# Antibody Fv variants against a histidine kinase

The target was a histidine kinase, or possibly one domain of it. Its binding site was almost entirely helical, with a hydrophobic patch lying beside a stretch of polar and charged residues.

Target sequence: MSDAPLERRELLHQLRNRLNVMGFALYALRSDSSKPMETLRSAHQSATALLNQLGEQERAAERGQDAPTDAASRDTVGN

Starting Fv: VH: EVQLVQSGAEVKKPGSSVKVSCKASGGFLSNYLVSWVRQAPGQGLEWMGGILPIYGIANYAQKFQGRVTITADESTSTAYMELSSLRSEDTAVYYCARDGPTPLYLDIWGQGTLVTVSS VL: NFMLTQPHSVSESPGKTVTISCTRSSGSIGDDDVYWYQQRPGSAPTTVIYRNSERPSGVPDRFSGSIDSSSNSASLTISGLKTEDEADYYCQSTDDIRYQAVFGGGTKLTVL

Backbone model:
């Protein structure tokens, strides 16, 4: 059984890779101001923001695990 | 293993254009982002633009917008960068690079092509 | 968009440890992966660190990478310095507004 935190970190990387490909393509089409294109840009921006938030939560959990005096409290388990 | 082989060095006059080729050997460019990066003598690396060869979708750094055209021929696994209206400050080594599965991670680099712009 | 700032040069003796910083001017260093390239004179760059801290096959484990959210920076650390490590080092990240590679200015490492 694989380690769930390591798999989660790899999945976050893969998801970012897919969003970056989409972002690259959407930026190339930036002059297209049609309603469908603006909807895609907005959805892509929202997905990117959520991914950034998940990434920060993952890094914060790792900092809590590494804290020397807080290792026994391990309140980061609730995250 | 995949190698990127670039066309040879060029000497150009101001106001002319140059087109540098980048051919994948032992592999393909499809589904990878291919970037062009230049380096003036004694200077750092500067990203010029990139292309998704399977779709023909290219983006350029704002500094080069209007002067650079990046294209790809998927059937020959070759990318091209053309820079027009050359000036002496365009003298540089021009690199192509292919990303890996992570976009804009420049995994494999070509050997570089020196372009010298002199009168 | 943002800039990545590196020291212009660093110098250390063989066997010692050097750390090269890469500071992001705006946005979070953690939002986009950081890559490190080594370039010897006359040669194309080669990757020594990808995805902040991972090493490609063939890169010695004395090369390590990290990021620090509090200083908004990435670091390349080379321990047990060898004369063969003398090179220029570039950090690179991605602008997630324009989807472009952004390079640091480069750091010349001299090994005495």
């Amino acid at each position: 059984m694989s380690d769930a935190p390591l798999e989660r970190r790899e999945l976050l990387h893969q998801l970012r890779n897919r969003l970056n490909v989409m972002g690259f393509a959407l930026y190339a089409l930036r002059s297209d101001s049609s309603k469908p294109m603006e909807t895609l840009r907005s959805a892509h921006q929202s997905a990117t923001a959520l991914l950034n938030q998940l990434g920060e939560q993952e890094r914060a959990a790792e900092r809590g695990q590494d804290a020397p005096t807080d290792a026994a409290s391990r309140d980061t388990v609730g995250n | 293993e995949v190698q990127l082989v670039q066309s040879g060095a060029e000497v150009k006059k101001p106001g002319s254009s140059v087109k540098v080729s980048c051919k994948a050997s032992g592999g393909f460019l499809s589904n990878y982002l291919v970037s062009w990066v230049r380096q003036a003598p004694g200077q750092g690396l500067e990203w010029m633009g990139g292309i998704l060869p399977i779709y023909g979708i290219a983006n350029y750094a704002q500094k080069f917008q209007g002067r650079v055209t990046i294209t790809a021929d998927e059937s020959t696994s070759t990318a091209y960068m053309e820079l027009s209206s050359l000036r002496s400050e365009d003298t540089a080594v021009y690199y192509c690079a292919r990303d890996g599965p992570t976009p804009l991670y420049l995994d494999i680099w070509g050997q570089g092509t020196l372009v010298t712009v002199s009168s | 968009n943002f800039m990545l700032t590196q020291p212009h040069s660093v110098s250390e003796s063989p066997g010692k440890t050097v750390t090269i910083s890469c500071t992001r001017s705006s946005g979070s260093i953690g939002d986009d992966d950081v890559y490190w390239y080594q370039q010897r004179p006359g040669s194309a760059p080669t990757t020594v660190i990808y995805r902040n801290s991972e090493r490609p096959s063939g890169v010695p484990d004395r090369f390590s990478g990290s990021i620090d959210s509090s200083s908004n920076s990435a670091s390349l650390t080379i321990s047990g310095l060898k004369t063969e490590d003398e090179a220029d080092y570039y950090c690179q990240s991605t602008d997630d507004i324009r989807y472009q590679a952004v390079f640091g200015g480069g750091t010349k490492l001299t090994v005495l």

All structures and binding effects described here were predicted by computation, not measured at the bench. Numbering is sequential along each chain. Binder residues are marked VH or VL, and unmarked residues belong to the target.

In the starting model, CDR-H1, CDR-H2 and CDR-L3 gathered around the patch formed by Phe24, Ala25, Tyr27 and Ala28. CDR-H3 covered Asn17, Asn20 and Val21, CDR-L1 reached Arg16, Asn52 and Arg59, and CDR-L2 met Glu10 and His13. Each step was compared with the parent sequence, meaning the best design up to that point.

## CDR-H2 and the Phe24 patch

Step 1 made the substitution VH N59M. The asparagine had hydrogen-bonded to the backbone of Phe24 and Ala28 while resting against both residues and Tyr27. The variant ranked far worse. It could not be placed reliably on the target, but a likely reason is that methionine has no amide with which to make those hydrogen bonds.

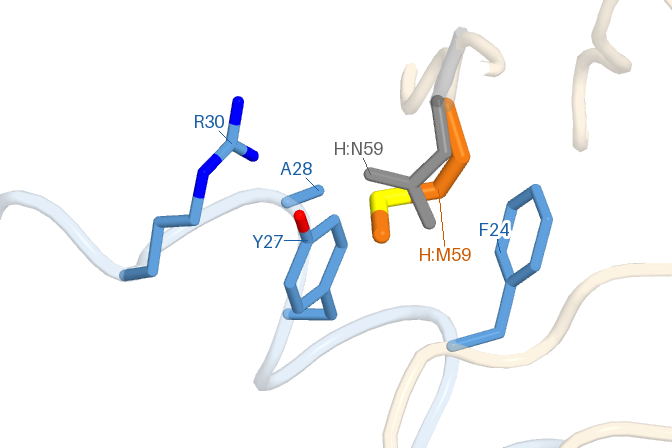
VH N59M is overlaid on the parent's pose near Phe24, Tyr27 and Ala28, with the old side chain gray, the new one orange and target residues blue. Here and below, any dashes link polar atoms that lie close in one sampled model; a bond that most other predictions lack is treated as absent in the text.

Step 2 combined VH L52F with VL D31R and Y99R. The leucine had touched Phe24, the aspartate had met Asn52 and bonded through its backbone to Arg16, and the tyrosine had covered Asn20, Gly23, Phe24 and His44. The predicted loss was large. No dependable structure emerged, although two added positive charges may have suited this arginine-rich site poorly.

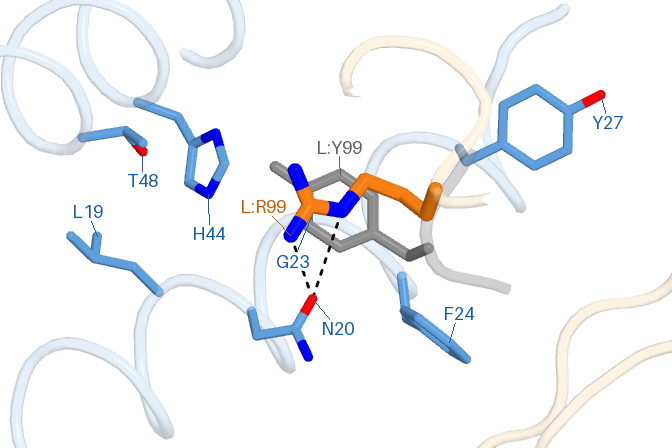
VL Y99R is shown with Asn20, Gly23, Phe24 and His44.

Step 3 introduced VH N59W with VL R51Y and D96Q. Besides the backbone-binding asparagine, this replaced an arginine that had formed a salt bridge with Glu10 and leaned on His13, and an aspartate that had grazed Thr48 and Asn52. The set was computed to be strongly unfavorable. Its geometry was uncertain, but removing two polar anchors could explain the result.

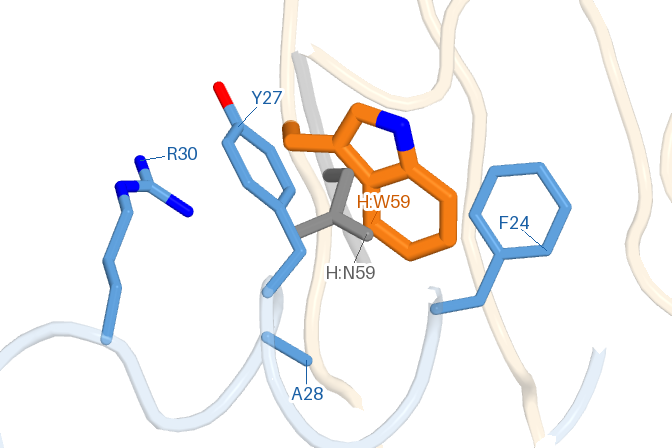
VH N59W is shown beside Phe24, Tyr27, Ala28 and Arg30.

Step 4 tested VH I57F, where isoleucine had lain against Phe24 and Ala25. The ranking was essentially unchanged, and the parent sequence was kept. Phenylalanine contacted Ala25, Ala28 and Leu29, apparently trading one set of hydrophobic contacts for another of similar worth.

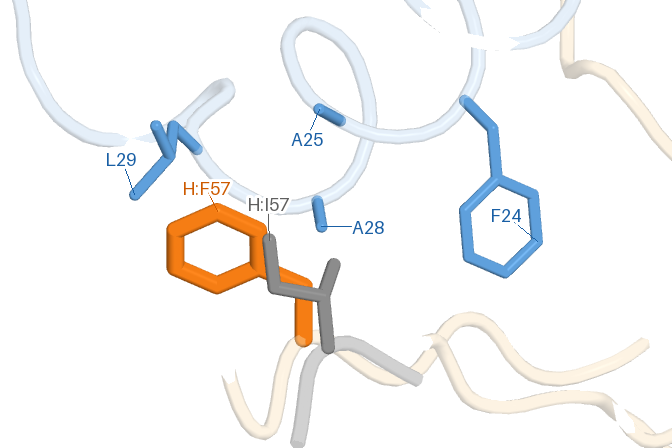
VH I57F is shown with Phe24, Ala25, Ala28 and Leu29.

Step 5 exchanged the asparagine bonded to Phe24 and Ala28 for lysine, VH N59K. This was predicted to weaken binding greatly, and no reliable binding mode was found. Lysine can donate hydrogen bonds, so the result suggests that the short, neutral amide mattered more than polarity alone.

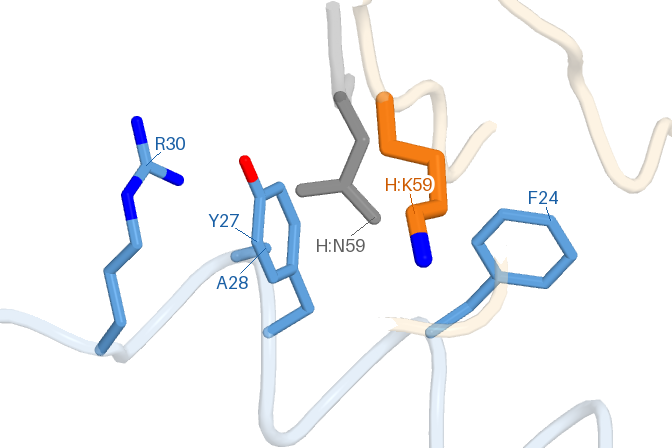
VH N59K is shown near Phe24, Tyr27 and Ala28.

Step 6 joined VH I57N to VL R51K and D96G. The isoleucine had touched Phe24 and Ala25, the arginine had paired with Glu10, and the aspartate had made only marginal contact. The variant ranked far worse, with its placement unresolved. A polar residue on the hydrophobic patch, lysine's shorter reach or a looser CDR-L3 could each have contributed.

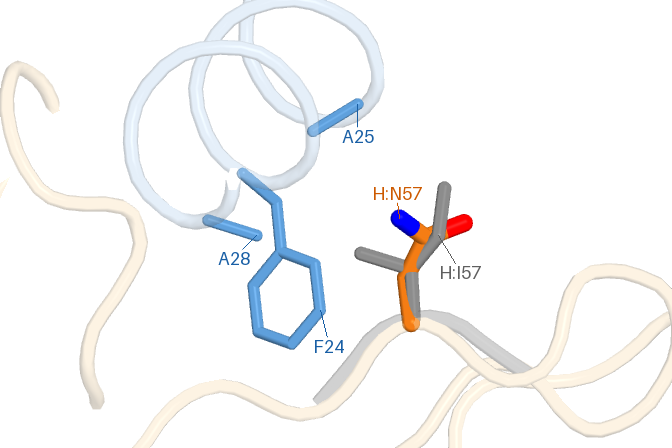
VH I57N is overlaid on the parent's pose beside Phe24, Ala25 and Ala28.

## The VL loops, from Glu10 to Arg59

Step 7 made three VL substitutions, D31F, D32N and N52D. VL Asp31 had contacted Arg16 and the target's Asn52, VL Asp32 had brushed Arg16, and VL Asn52 had lacked a steady partner. The predicted effect was positive, and this variant became the parent sequence. VL Phe31 kept the backbone hydrogen bond to Arg16 and extended its packing to Glu56, while VL Asp96 gained a salt bridge with Arg16. The other two new residues added no contacts. The extra packing and the salt bridge may have helped, but no single substitution could be credited.

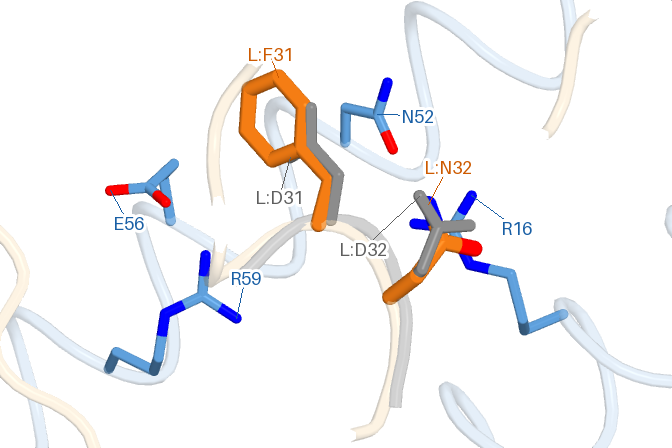
VL D31F and D32N are shown with the target's Arg16, Asn52, Glu56 and Arg59.

Step 8 brought together VH P103L, VL R51K and VL Y99N. The proline had sat on Asn17, Asn20 and Val21, the arginine had bridged to Glu10, and the tyrosine had covered the surface around Gly23. A large predicted loss followed. With no trustworthy model of the complex, the cost could not be divided among the three sites.

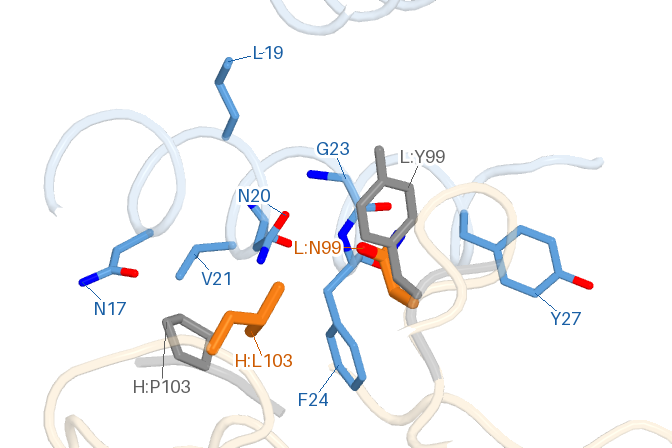
VL Y99N and VH P103L are overlaid on the parent's pose near Asn17, Asn20, Val21 and Phe24.

Step 9 applied VL F31D, R98L and Y99G. The phenylalanine had packed against Asn52 and Glu56, the arginine against Tyr27, and the tyrosine around Gly23. The computed effect was about neutral, so the parent sequence stayed. VL Asp31 formed a hydrogen bond to Asn52 and a salt bridge with Arg59, and VL Leu98 still met Tyr27. VL Gly99 made little contact, and VH Asn59 lost its hold on Ala28. New polar contacts may have offset the lost packing.

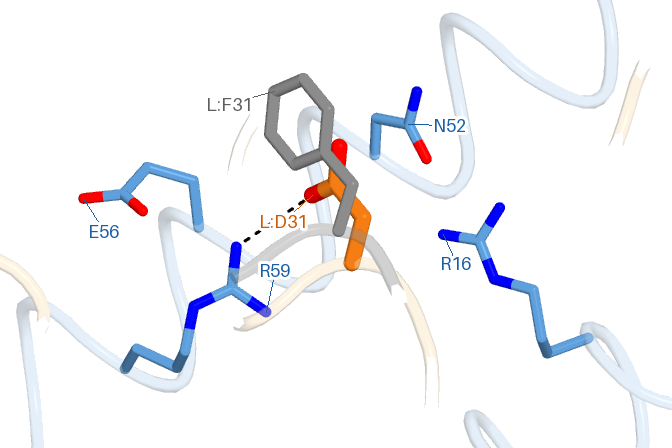
VL F31D is shown with Arg16, Asn52, Glu56 and Arg59.

Step 10 combined VH I51F and L52W with VL Y99N. All three original residues had touched Phe24, the isoleucine only faintly. The combination was computed to be highly unfavorable. Its contacts could not be established, though two larger rings may have crowded CDR-H2.

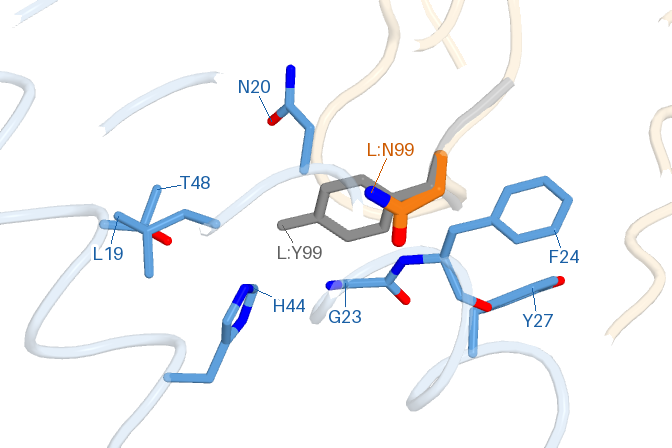
VL Y99N is overlaid on the parent's pose near Asn20, Gly23, Phe24 and His44.

Step 11 tested VH L52V with VL F31L and R98F, at positions that had packed against Phe24, Asn52 and Tyr27, respectively. It ranked far worse and gave no credible arrangement on the target. Valine may have been too short to reach Phe24, but the VL substitutions could also have been responsible.

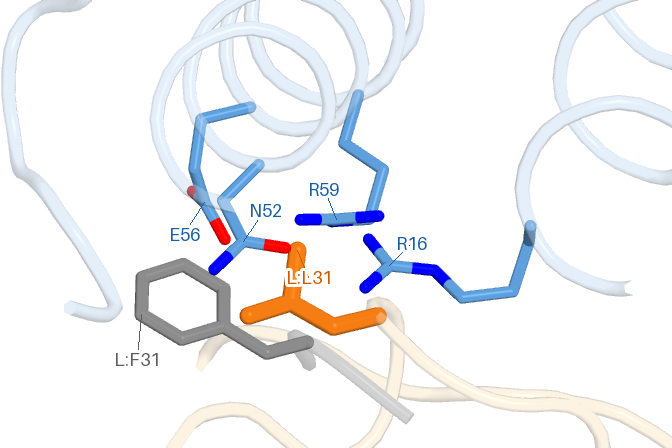
VL F31L is shown beside Arg16, Asn52, Glu56 and Arg59.

Step 12 introduced VL N32T, R51L and D52Q. Of the old residues, only the arginine had held the target closely, at Glu10 and His13. The predicted effect was strongly negative. Leucine still touched His13 but could not form the salt bridge, and the Fv shifted on the target. Arg16 lost its bonds to VL Phe31 and VL Asp96 and paired with VL Asp33 instead. Losing the Glu10 anchor plausibly allowed this rearrangement.

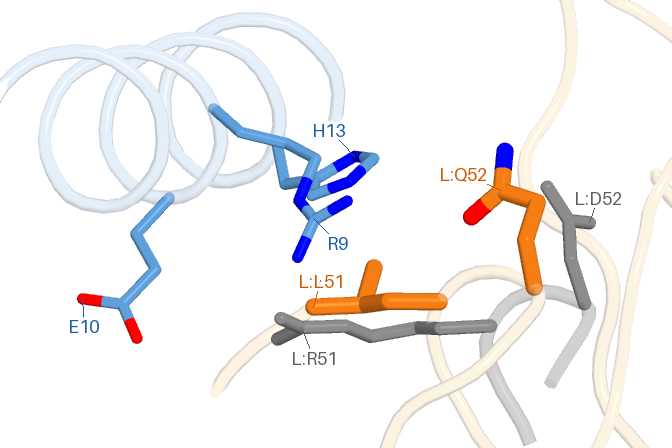
VL R51L and D52Q are shown with Arg9, Glu10 and His13.

## CDR-H3, CDR-L1 and the surface around Asn17

Step 13 made VH P103L alone, replacing the proline that lay over Asn17, Asn20 and Val21. It was predicted to strengthen binding and was carried forward. Leucine packed against Asn20, Val21 and Phe24, and its backbone hydrogen-bonded to Asn17. VL Asn32 gained a hydrogen bond to Asn20, although VL Asp96 lost its salt bridge. Leucine probably helped through its longer hydrophobic reach and a backbone free of proline's ring. By inference, the loss in step 8 involved the accompanying VL substitutions.

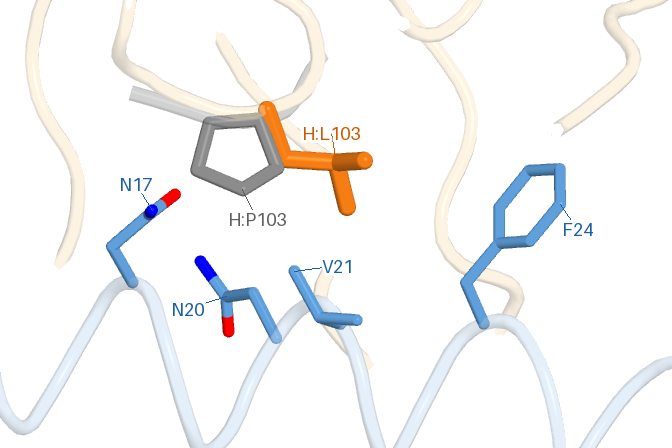
VH P103L is shown with Asn17, Asn20, Val21 and Phe24.

Step 14 combined VH L33W and G50Y with VL G30Y. The leucine had rested on Phe24, the VH glycine had skimmed the same ring, and the VL glycine's backbone had bonded to Arg59. The variant ranked far worse. No reliable complex was obtained, perhaps because these positions lacked room for three large aromatic side chains.

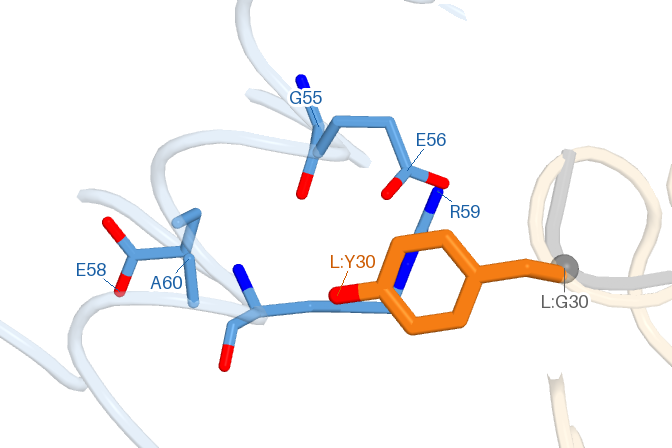
VL G30Y is overlaid on the parent's pose near Gly55, Glu56 and Arg59.

Step 15 made VH T102D with VL F31D and D33S. In the parent sequence, the threonine had touched His13, the aspartate had hydrogen-bonded to it, and the phenylalanine had contacted Arg16 and Asn52. The result was a predicted gain, and all three were kept. VL Asp31 preserved those Arg16 and Asn52 contacts and added a salt bridge with Arg59, while VL Asp96 paired with Arg16 again. VH Asp102 and VL Ser33 made only glancing contacts. The two salt bridges may have outweighed what was lost at His13.

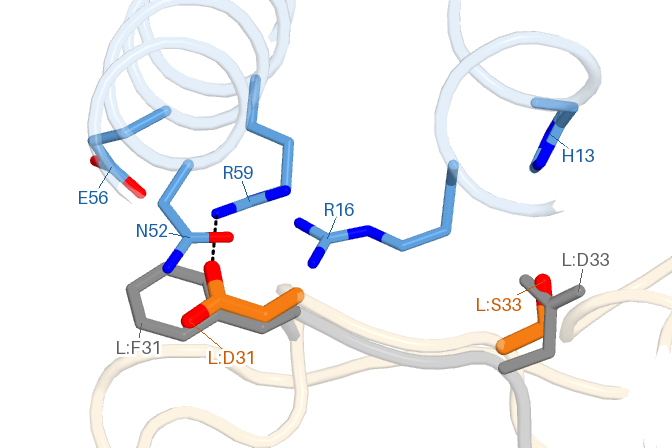
VL F31D and D33S are shown with His13, Arg16, Asn52 and Arg59.

Step 16 applied VL D31R, S33I and R51L. The aspartate had paired with Arg59 and the arginine with Glu10, while the serine had just reached His13. The set was predicted to weaken binding sharply. Isoleucine and leucine both lay against His13, but both salt bridges disappeared, as did the hydrogen bonds from VL Gly30 and VL Asn32. VL Arg31 made little contact, possibly because Arg16 and Arg59 repelled it.

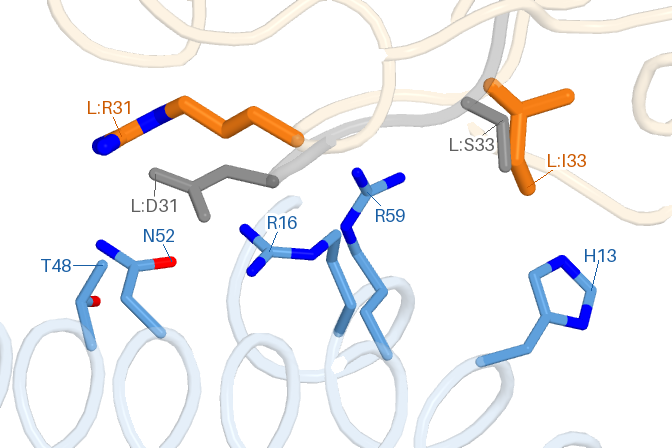
VL D31R and S33I are shown near His13, Arg16, Asn52 and Arg59.

Step 17 tested VL G30F, N32D and D96S, replacing residues that had bonded to Arg59, Asn20 and Arg16, respectively. It was computed to be unfavorable. Phenylalanine lay against Arg59, but all three polar links were lost, along with the VL Asp31 salt bridge. The added packing apparently could not replace that network.

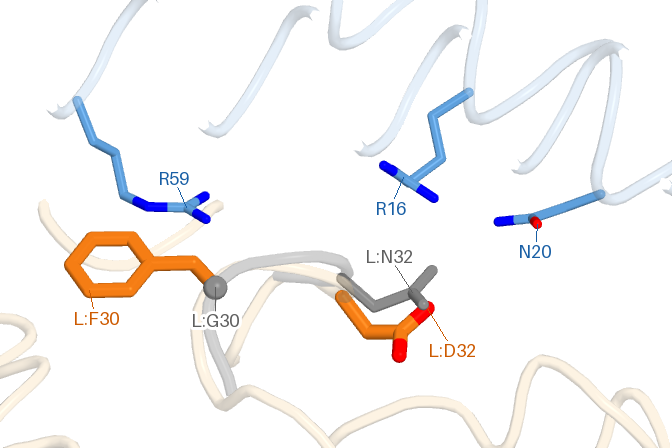
VL G30F and N32D are shown with Arg16, Asn20 and Arg59.

Step 18 made VH L103H, where leucine had bonded to Asn17 and covered Asn20, Val21 and Phe24. The variant ranked worse. Histidine touched only Asn17 and Val21, and VL Asp96 lost its salt bridge with Arg16. A polar ring probably matched the surface between Val21 and Phe24 less well than leucine did.

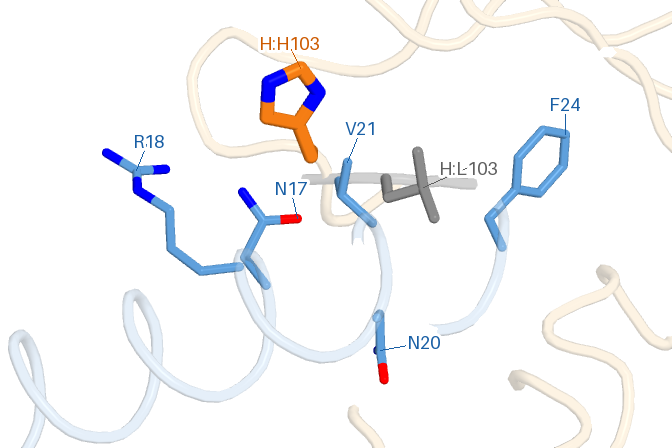
VH L103H is shown beside Asn17, Asn20, Val21 and Phe24.

## The whole interface

The best design overall came from step 15. It differed from the start by VH T102D and P103L and by VL D32N, D33S and N52D, with VL position 31 back at aspartate. It ranked far better than the start, and its interface was predicted with moderate confidence.

Final Fv: VH: EVQLVQSGAEVKKPGSSVKVSCKASGGFLSNYLVSWVRQAPGQGLEWMGGILPIYGIANYAQKFQGRVTITADESTSTAYMELSSLRSEDTAVYYCARDGPDLLYLDIWGQGTLVTVSS VL: NFMLTQPHSVSESPGKTVTISCTRSSGSIGDNSVYWYQQRPGSAPTTVIYRDSERPSGVPDRFSGSIDSSSNSASLTISGLKTEDEADYYCQSTDDIRYQAVFGGGTKLTVL

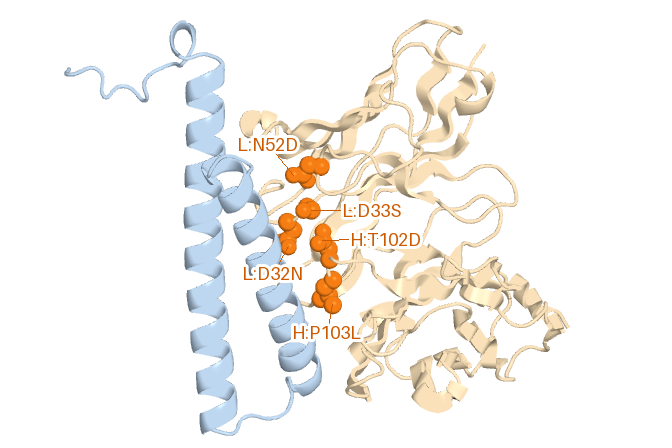
The final complex is shown with the target pale blue, the binder pale orange and the side chains that differ from the start as orange spheres.

On the hydrophobic patch, the predictions favored asparagine at VH 59 to bond with the target backbone, and leucine at VH 103 to span Val21 and Phe24. Both preferences were supported by single substitutions. VH Leu33 and VH Leu52 completed the packing around Phe24, and VH 57 accepted isoleucine or phenylalanine. VL Tyr99 covered a broad area but was dispensable in one combination.

On the polar side, the predictions favored complementary partners: VL Arg51 for Glu10, VL Asp31 for Arg59, VL Asp96 for Arg16 and VL Asn32 for Asn20, with the backbone of VL Gly30 also holding Arg59. These preferences were less certain because they came from combined substitutions, and VL 31 also accommodated phenylalanine.

The predictions argued most directly against long side chains at VH 59 and histidine at VH 103. More tentatively, they disfavored replacing VL Arg51 or VH Leu52, putting arginine at VL 31, and crowding several new aromatic rings around Phe24.